The target was a LytTR family DNA-binding domain-containing protein from Lactobacillaceae.

Target sequence: MVQIDQIIAIEVFENELTIYTHEKIYRLRGQLKKMTERINDGNFVQISKNTVINLNHLDSLETAFSGNMTAFLTDDLKFSVSRKYLTELKGQLGM

Starting nanobody, numbered sequentially rather than by an antibody scheme: EVQLVESGGGLVQPGGSLRLSCVGSGRDIIFVPRGWYRQAPGQEPEFLARIRVRSRTTYADSVKGRFTISRDLAKSTVYLQMDYLKPEDTAVYYCNADLRGGGRDAWGQGTQVTVSS

In silico complex, binder last:
Amino acid sequence: MVQIDQIIAIEVFENELTIYTHEKIYRLRGQLKKMTERINDGNFVQISKNTVINLNHLDSLETAFSGNMTAFLTDDLKFSVSRKYLTELKGQLGM
Amino acid sequence: EVQLVESGGGLVQPGGSLRLSCVGSGRDIIFVPRGWYRQAPGQEPEFLARIRVRSRTTYADSVKGRFTISRDLAKSTVYLQMDYLKPEDTAVYYCNADLRGGGRDAWGQGTQVTVSS
Repeated sequence: MVQIDQIIAIEVFENELTIYTHEKIYRLRGQLKKMTERINDGNFVQISKNTVINLNHLDSLETAFSGNMTAFLTDDLKFSVSRKYLTELKGQLGM
Repeated sequence: EVQLVESGGGLVQPGGSLRLSCVGSGRDIIFVPRGWYRQAPGQEPEFLARIRVRSRTTYADSVKGRFTISRDLAKSTVYLQMDYLKPEDTAVYYCNADLRGGGRDAWGQGTQVTVSS
């Protein structure tokens, strides 16, 4: 069983969730929306169609050369932030 | 493009306090980690403190309890409150911005802090 505060980010691809933690990467079948609802923690914010991050593990947002933003998290993890989700993410950071 | 300017250094007696300021400008400045380092003559640079998004902070053991990092997002400014200063705190203090996507941090020009009678 994975403690919620250890979860860094969650990705989905073809109904397979990848859950990133400091110690281990877990893979299981499921839907991102249902997993986010089960976690029920306001620190988890969707940043693209397929990715949710834990804001407690977010280190920075930086603009890539392409103009898209990259979220840098702990353990050297990074994920692209889709334009559609960027405004919500900035709001959650007080920005 | 990212520019950082320190201020607030000076001469202070042992036991005194100073607050350093670091005004930042440039792309992504409010979204990247900001930190403080110091370097005394003949010594290696020393990390002191860092503040990340959502105000998550990290301190070096040598200053924990005496130094406090904070920020004002509206002014793009990061502060280092230094209390109970000792002669060994004498150094040039630098602020930085950690630019992980760009490969190099941004640094200020430095501000001198001298703790002496």

All structures and outcomes here were computed with a structure prediction model, not measured, and real binding may differ.

The first mutant combined V53T in the binder's CDR2 loop with D98Y in CDR3. V53 had rested against target L58 and D59, while D98 only grazed target E62. Predicted binding was weaker, so the starting sequence remained the working design. T53 made only faint contact with target L55, L58, D59 and L93, and Y98 gained nothing. A polar hydroxyl may have suited that leucine-rich patch poorly, although the tyrosine could also have contributed.

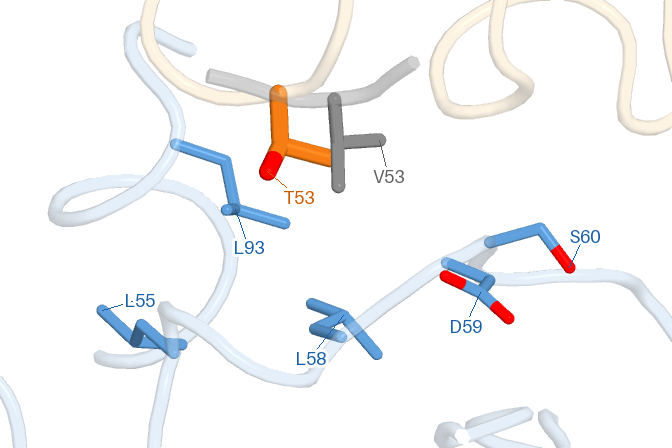
V53T near target L55, L58, D59 and L93, with the old side chain in gray, the new one in orange and target residues in blue. In every panel, a dashed line is a polar contact in that particular model; some don't hold up in repeat predictions, and the text doesn't count them.

R100I replaced a CDR3 arginine that formed a salt bridge with target D59, lay against target F72 and hydrogen-bonded to target E62 and L73. The mutation was predicted to be harmless, but was not kept. Isoleucine preserved the F72 packing and the bond from its own backbone to E62, which suggested that the salt bridge was dispensable here.

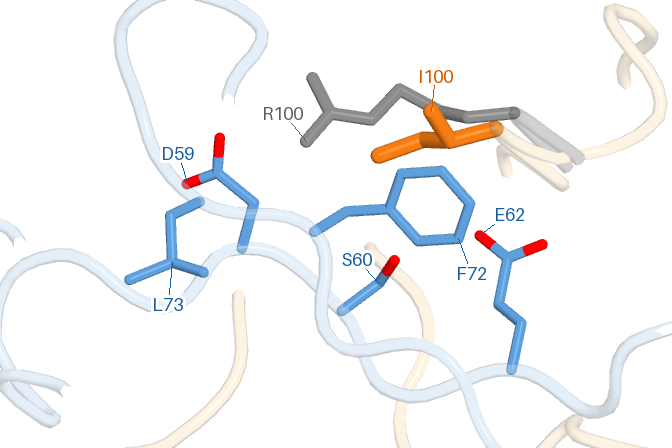
R100I beside target D59, E62, F72 and L73.

G101E and D105E came together in CDR3. The backbone of G101 had hydrogen-bonded to target E62, and D105 had no lasting contact with the target. Predicted affinity increased, and this mutant became the working design. E101 kept the backbone bond and added packing against target F72, while binder V32 reached target S60 and binder L73 reached target G94. Placing a side chain against the aromatic ring plausibly helped, but its effect could not be separated from that of D105E.

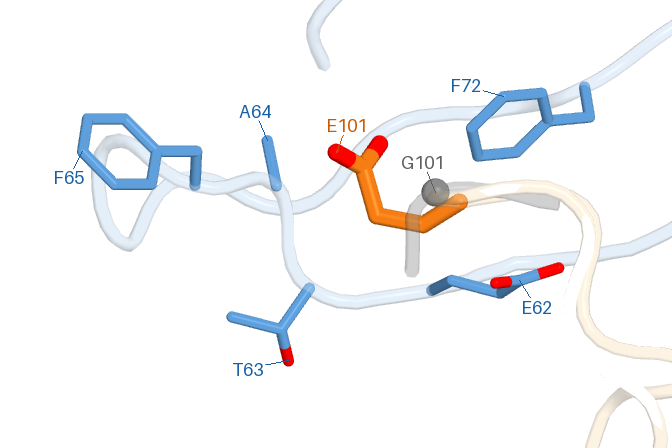
G101E with target E62, T63, A64, F65 and F72.

In CDR1, D28A was paired with F31R. D28 had touched target E62 and hydrogen-bonded to target T63. F31 had sat among target L61, K90, L93 and M95, with its backbone bonded to that of L61. This mutant was a far poorer predicted binder. It could not be placed on the target with confidence, so its contacts were unknown. Alanine cannot make side-chain hydrogen bonds, and arginine would bring a charge into a largely nonpolar patch beside a lysine, so either mutation could have been costly.

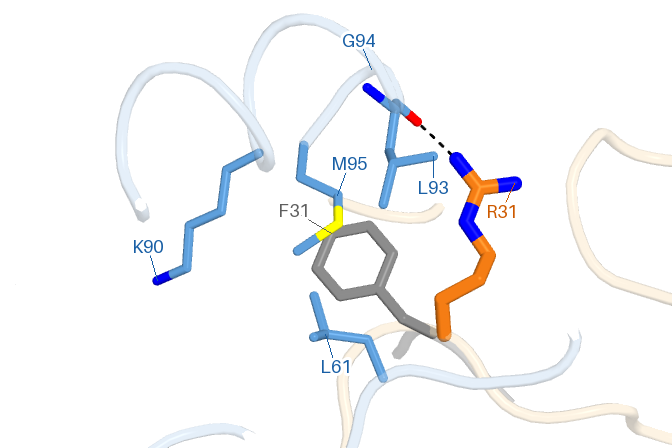
The site of F31R, with target L61, K90, L93 and M95.

R54S shortened a CDR2 residue that hydrogen-bonded to target N43 and N56 and lay along target L55 and L93. Predicted binding was much weaker. Serine instead touched target L58 and bonded to its backbone. The changes spread: binder V53 gained a backbone bond to target D59, while binder R27 and D28 lost contacts around target E62 and T63. Arginine's long stem and hydrogen-bonding tip probably helped hold the whole binder in position.

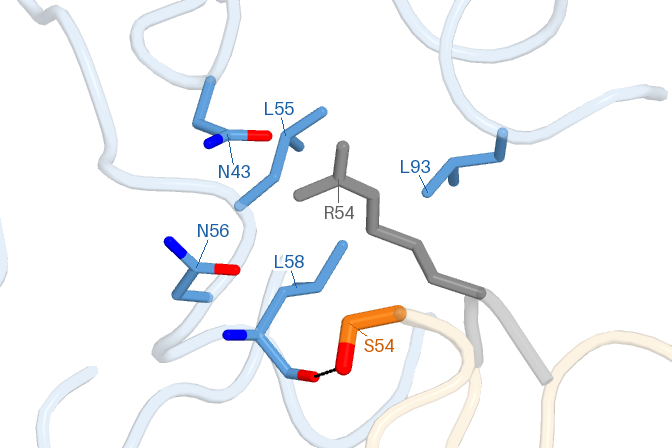
R54S among target N43, L55, N56, L58 and L93.

The next mutant carried L99I and E101R in CDR3. L99 had only brushed target E62, whereas E101 bonded to it through the backbone and leaned on target F72. Predicted affinity was essentially unchanged, and the working design stayed as it was. I99 remained peripheral. R101 kept the E62 bond and exchanged F72 for packing on target A64 and a bond to the backbone of target T63. Position 101 therefore seemed not to require a negative charge.

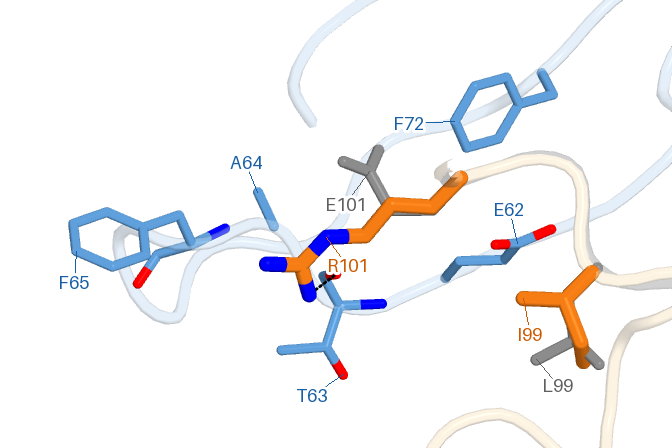
E101R and L99I near target E62, T63, A64 and F72.

P33I changed a CDR1 proline that sat just within reach of target D59 and S60. The mutation was predicted to be helpful and was carried forward. Isoleucine packed against D59, as did binder R52, and binder V53 gained a backbone-to-backbone hydrogen bond with the same residue, although binder V32 lost its packing on S60. The branched side chain may have filled a gap, or removing proline's constraint may have let the loops settle closer.

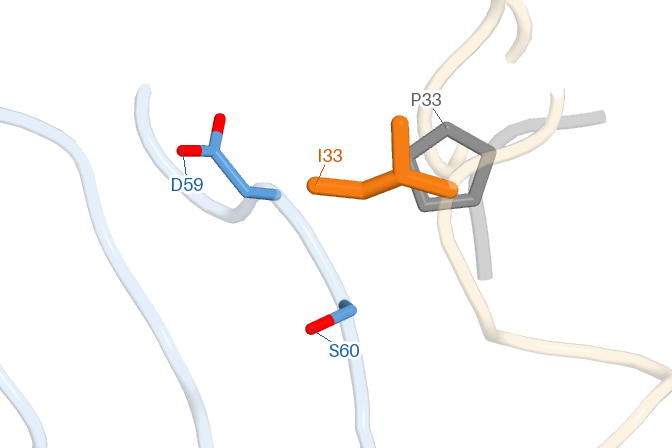
P33I beside target D59 and S60.

I33N was then combined with V53I. Both old residues had packed against target D59, and V53 also touched target L58 and L93 and bonded to the D59 backbone. Predicted affinity decreased. N33 scarcely reached D59, and I53 added contact with target S60 but lacked the backbone bond. Binder R52 also lost its packing on D59. This resembled a reversal of the gains from P33I, making asparagine a plausible cause without clearing V53I.

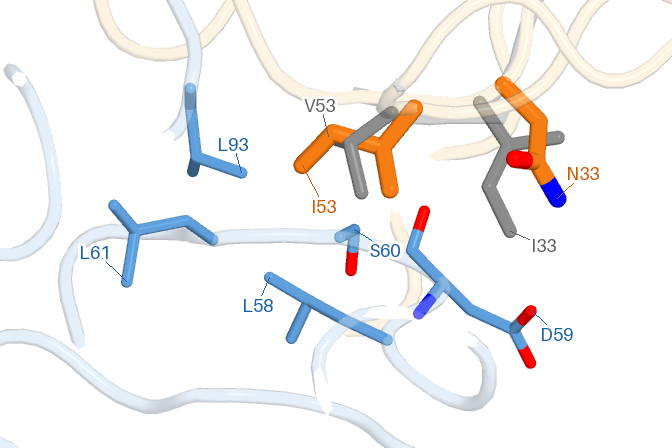
V53I and I33N with target L58, D59, S60 and L93.

R27I in CDR1 and R56Y in CDR2 each replaced an arginine. R27 had rested on target T63, while R56 formed a salt bridge with target D59 and bonded to the backbones of target N56 and L58. The pair was predicted to be very harmful. Neither new residue stayed in contact with the target, and binder V53 lost its backbone bond to D59. R56 had more to lose, and a neutral ring could not replace its charge, but the mutations were not tested apart.

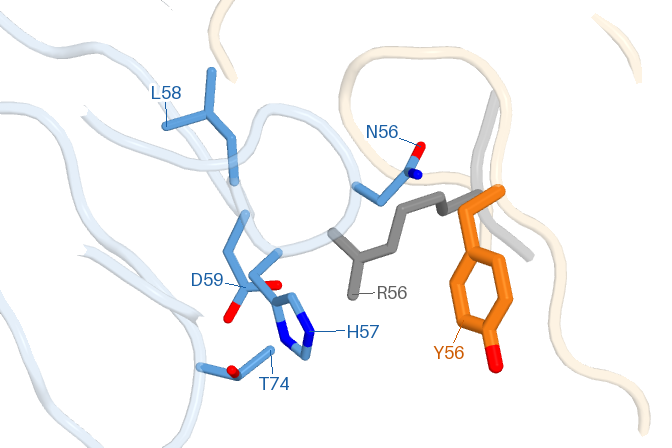
R56Y near target N56, H57, L58 and D59.

F31L trimmed the CDR1 side chain whose ring lay among target L61, K90, L93 and M95. The result was a poorer predicted binder. Leucine retained the backbone bond to L61 and the packing on L61 and M95, but no longer packed on K90 or L93. Binder L73 also parted from target G94. Being nonpolar was apparently not enough in this setting, where the broader ring covered more of the patch.

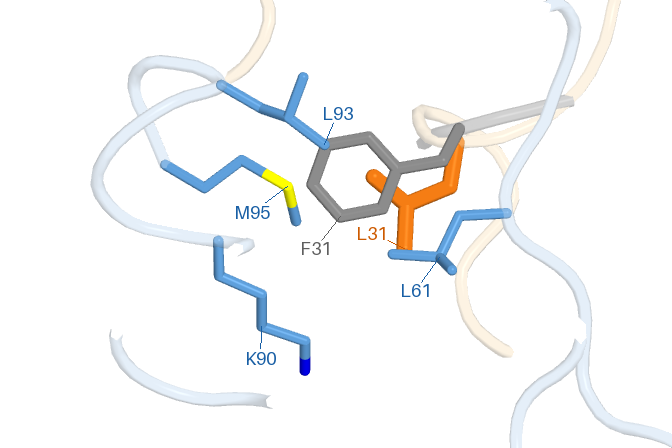
F31L among target L61, K90, L93 and M95.

F31L appeared again with R56T, altering both the ring on that patch and the arginine paired with target D59. Predicted binding was far weaker than for the working design. L31 kept its backbone bond and touched target L93 and M95, but T56 made no lasting contact, and binder R52, V53 and R54 each lost an interaction. Because F31L alone had cost less, the further decline pointed to R56T, perhaps because the arginine had anchored CDR2.

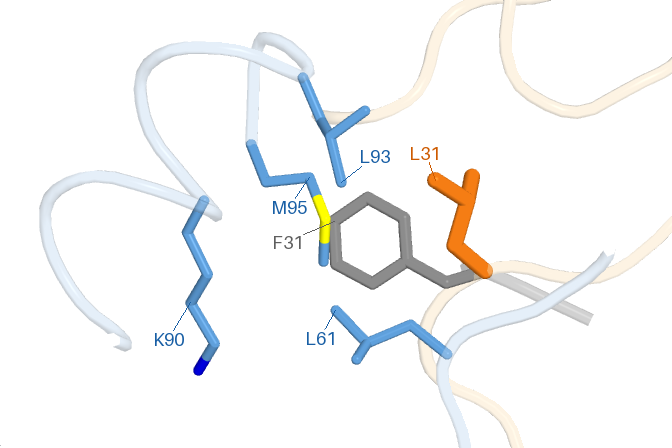
F31L in the mutant that also carried R56T, with target L61, K90, L93 and M95.

D28K reversed a charge in CDR1, and L99G removed a side chain in CDR3. D28 had packed against target E62 and T63 and hydrogen-bonded to T63, while L99 only skimmed E62. Predicted affinity decreased sharply. No reliable bound arrangement emerged, so contacts could not explain the loss. Lysine may have broken the bonds to T63, or glycine may have made CDR3 too flexible.

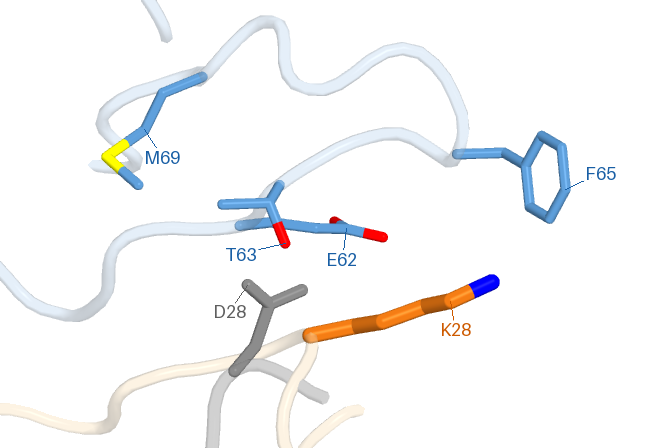
The site of D28K, with target E62, T63, F65 and M69.

E101Y put an aromatic ring in place of the CDR3 glutamate, which by then touched target E62, A64 and F72. It was predicted to be harmful. Yet tyrosine kept those contacts and the backbone bond, reached target T63 and hydrogen-bonded to target T70. The local contacts did not explain the outcome. Binder R54 lost its packing on target L93, so accommodating the ring may have carried a cost elsewhere.

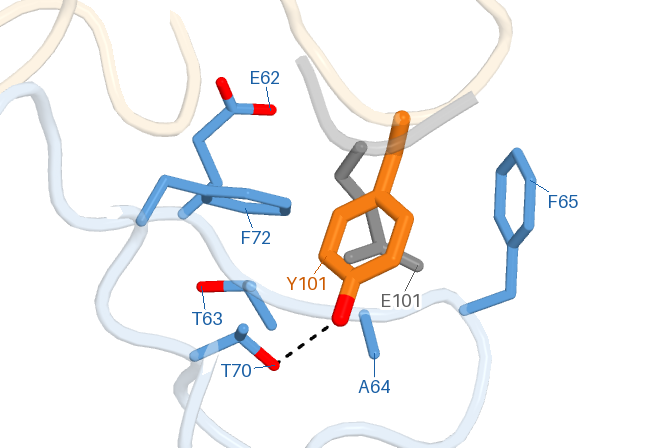
E101Y beside target E62, T63, A64, T70 and F72.

D28E and R54K both preserved charge while changing shape. D28 had hydrogen-bonded to target T63, and R54 had bonded to target N43 while lying on target L55 and L93. Predicted binding became weaker. E28 had no persistent contact, and K54 kept the leucine packing without the hydrogen bond. At one or both positions, reach and bonding geometry probably mattered beyond charge alone.

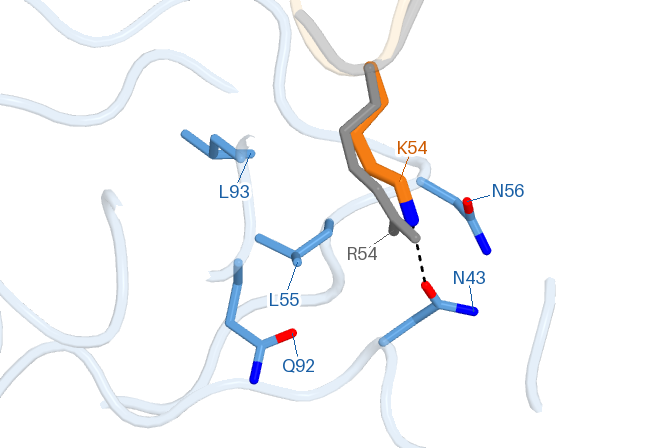
R54K with target N43, L55, N56 and L93.

L99F and R100K changed neighbors in CDR3. L99 had been at the edge of target E62, while R100 bonded to E62, lay on target F72 and formed salt bridges with target D59 and D76. The mutant was neither a better nor a poorer predicted binder, and was set aside. F99 packed on E62, and K100 kept the backbone bond and F72 contact without the salt bridges. As with R100I, these seemed optional, though a new bridge from binder D28 to target K90 may have compensated.

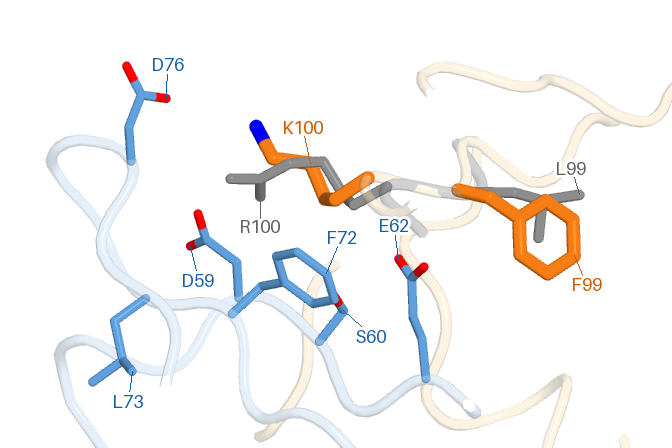
R100K and L99F near target D59, E62, F72 and D76.

R34I in CDR1 and G103N in CDR3 replaced residues that had no sustained contact with the target. Predicted binding was stronger, and both mutations joined the working design. Neither new residue engaged the target, but binder I33 and V53 gained packing on target S60, while binder V32 left target E62. An indirect effect on loop shape was plausible, although the contacts did not show which mutation was responsible.

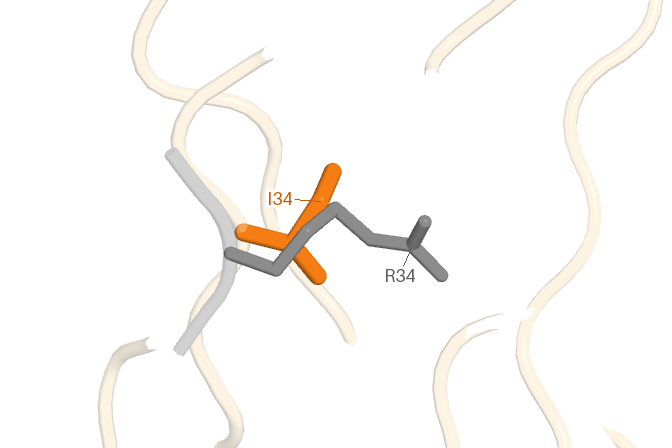
R34I, with no target residue close enough to be drawn.

On this background, F31L was paired with V53L. F31 had covered target L61, K90, L93 and M95, and V53 had lain along target L58, D59 and S60. Predicted affinity stayed about level, and the pair was not adopted. L31 again lost K90 and L93, while L53 reproduced valine's contacts, and both kept their backbone bonds. Either V53L or the newer background may have offset the earlier cost of F31L, but the contacts did not reveal how.

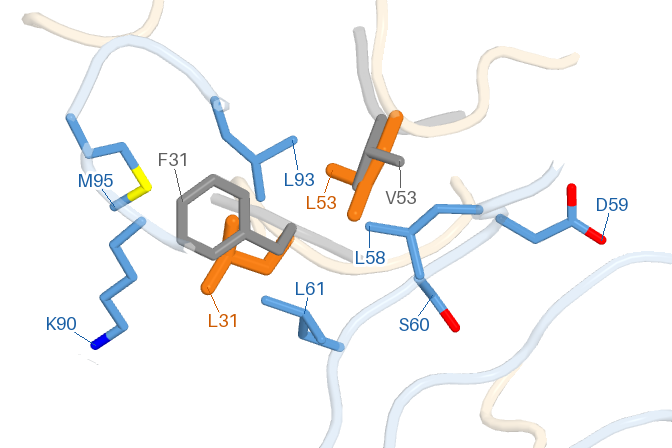
F31L and V53L with target L58, D59, S60, L61, K90, L93 and M95.

R56I and R100S removed arginines that both formed salt bridges with target D59. R56 had also bonded to the backbone of target L58, and R100 had contacted target E62 and F72. This was a much poorer predicted binder, with no trustworthy placement on the target. Earlier mutants made the loss of R56 the likelier cause, although serine might also have been too small to pack on F72 as isoleucine and lysine had.

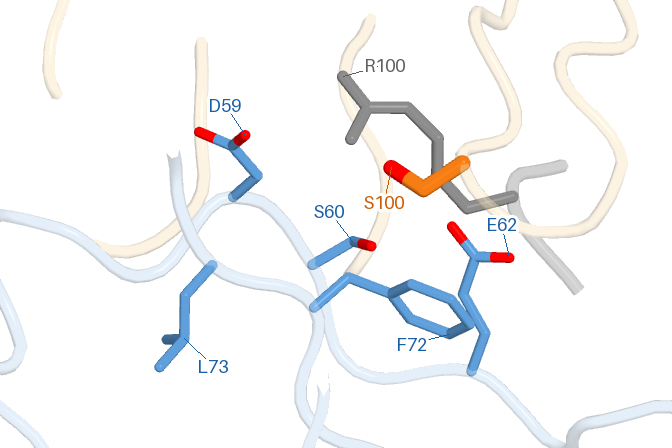
The site of R100S, with target D59, E62, F72 and L73.

R52E and V53L altered adjacent CDR2 residues. R52 had formed a salt bridge with target D59, while V53 touched target L58, D59 and S60. Predicted affinity decreased greatly. L53 kept valine's contacts and added target L93, but E52 placed a negative charge close to that of D59. Turning attraction into repulsion was the likely reason, especially as V53L had been tolerated alongside F31L.

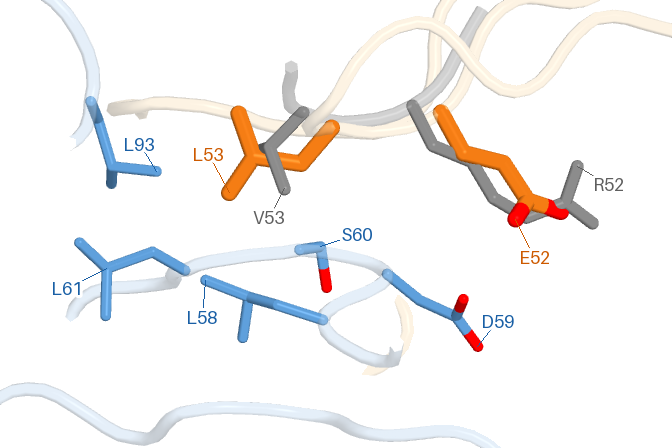
V53L and R52E beside target L58, D59, S60 and L93.

The best design overall carried P33I, R34I, G101E, G103N and D105E. It was a far better predicted binder than the starting nanobody, and its interface was modelled with confidence.

Final sequence: EVQLVESGGGLVQPGGSLRLSCVGSGRDIIFVIIGWYRQAPGQEPEFLARIRVRSRTTYADSVKGRFTISRDLAKSTVYLQMDYLKPEDTAVYYCNADLREGNREAWGQGTQVTVSS

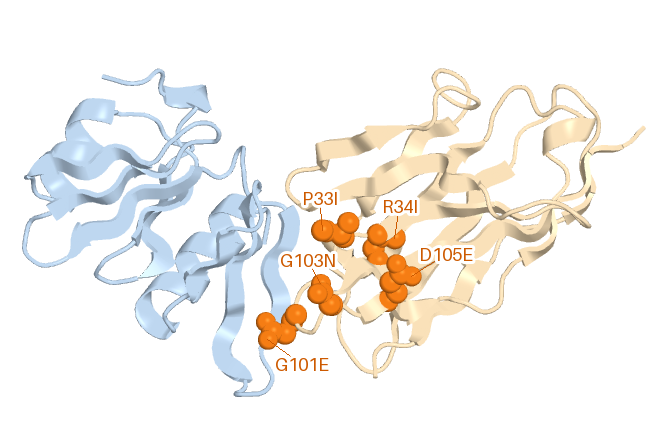
The whole final complex, with the target in pale blue, the binder in pale orange and the side chains that differ from the start as orange spheres.

Taken together, the predictions favored a binder that followed the target's strand from D59 to E62, with backbone hydrogen bonds from binder positions 31, 53, 100 and 101. Around target D59, they favored arginines at binder positions 52 and 56, supported by nonpolar packing from isoleucine at 33 and valine, or possibly leucine, at 53. Arginine was also preferred at binder position 54, where it bonded to target N43 and N56 and lay along L55 and L93. Phenylalanine at binder position 31 best covered the target patch of L61, K90, L93 and M95.

CDR3 was more permissive. Binder position 100 accepted arginine, lysine or isoleucine, all of which reached target F72, and position 101 accepted glutamate or arginine. The predictions argued against serine at binder position 54, tyrosine at 101 and loss of the arginine at 56. With less certainty, because the mutations came in pairs, they also disfavored a negative charge at 52, arginine at 31, small polar residues at 33 or 53, and replacing the aspartate at 28.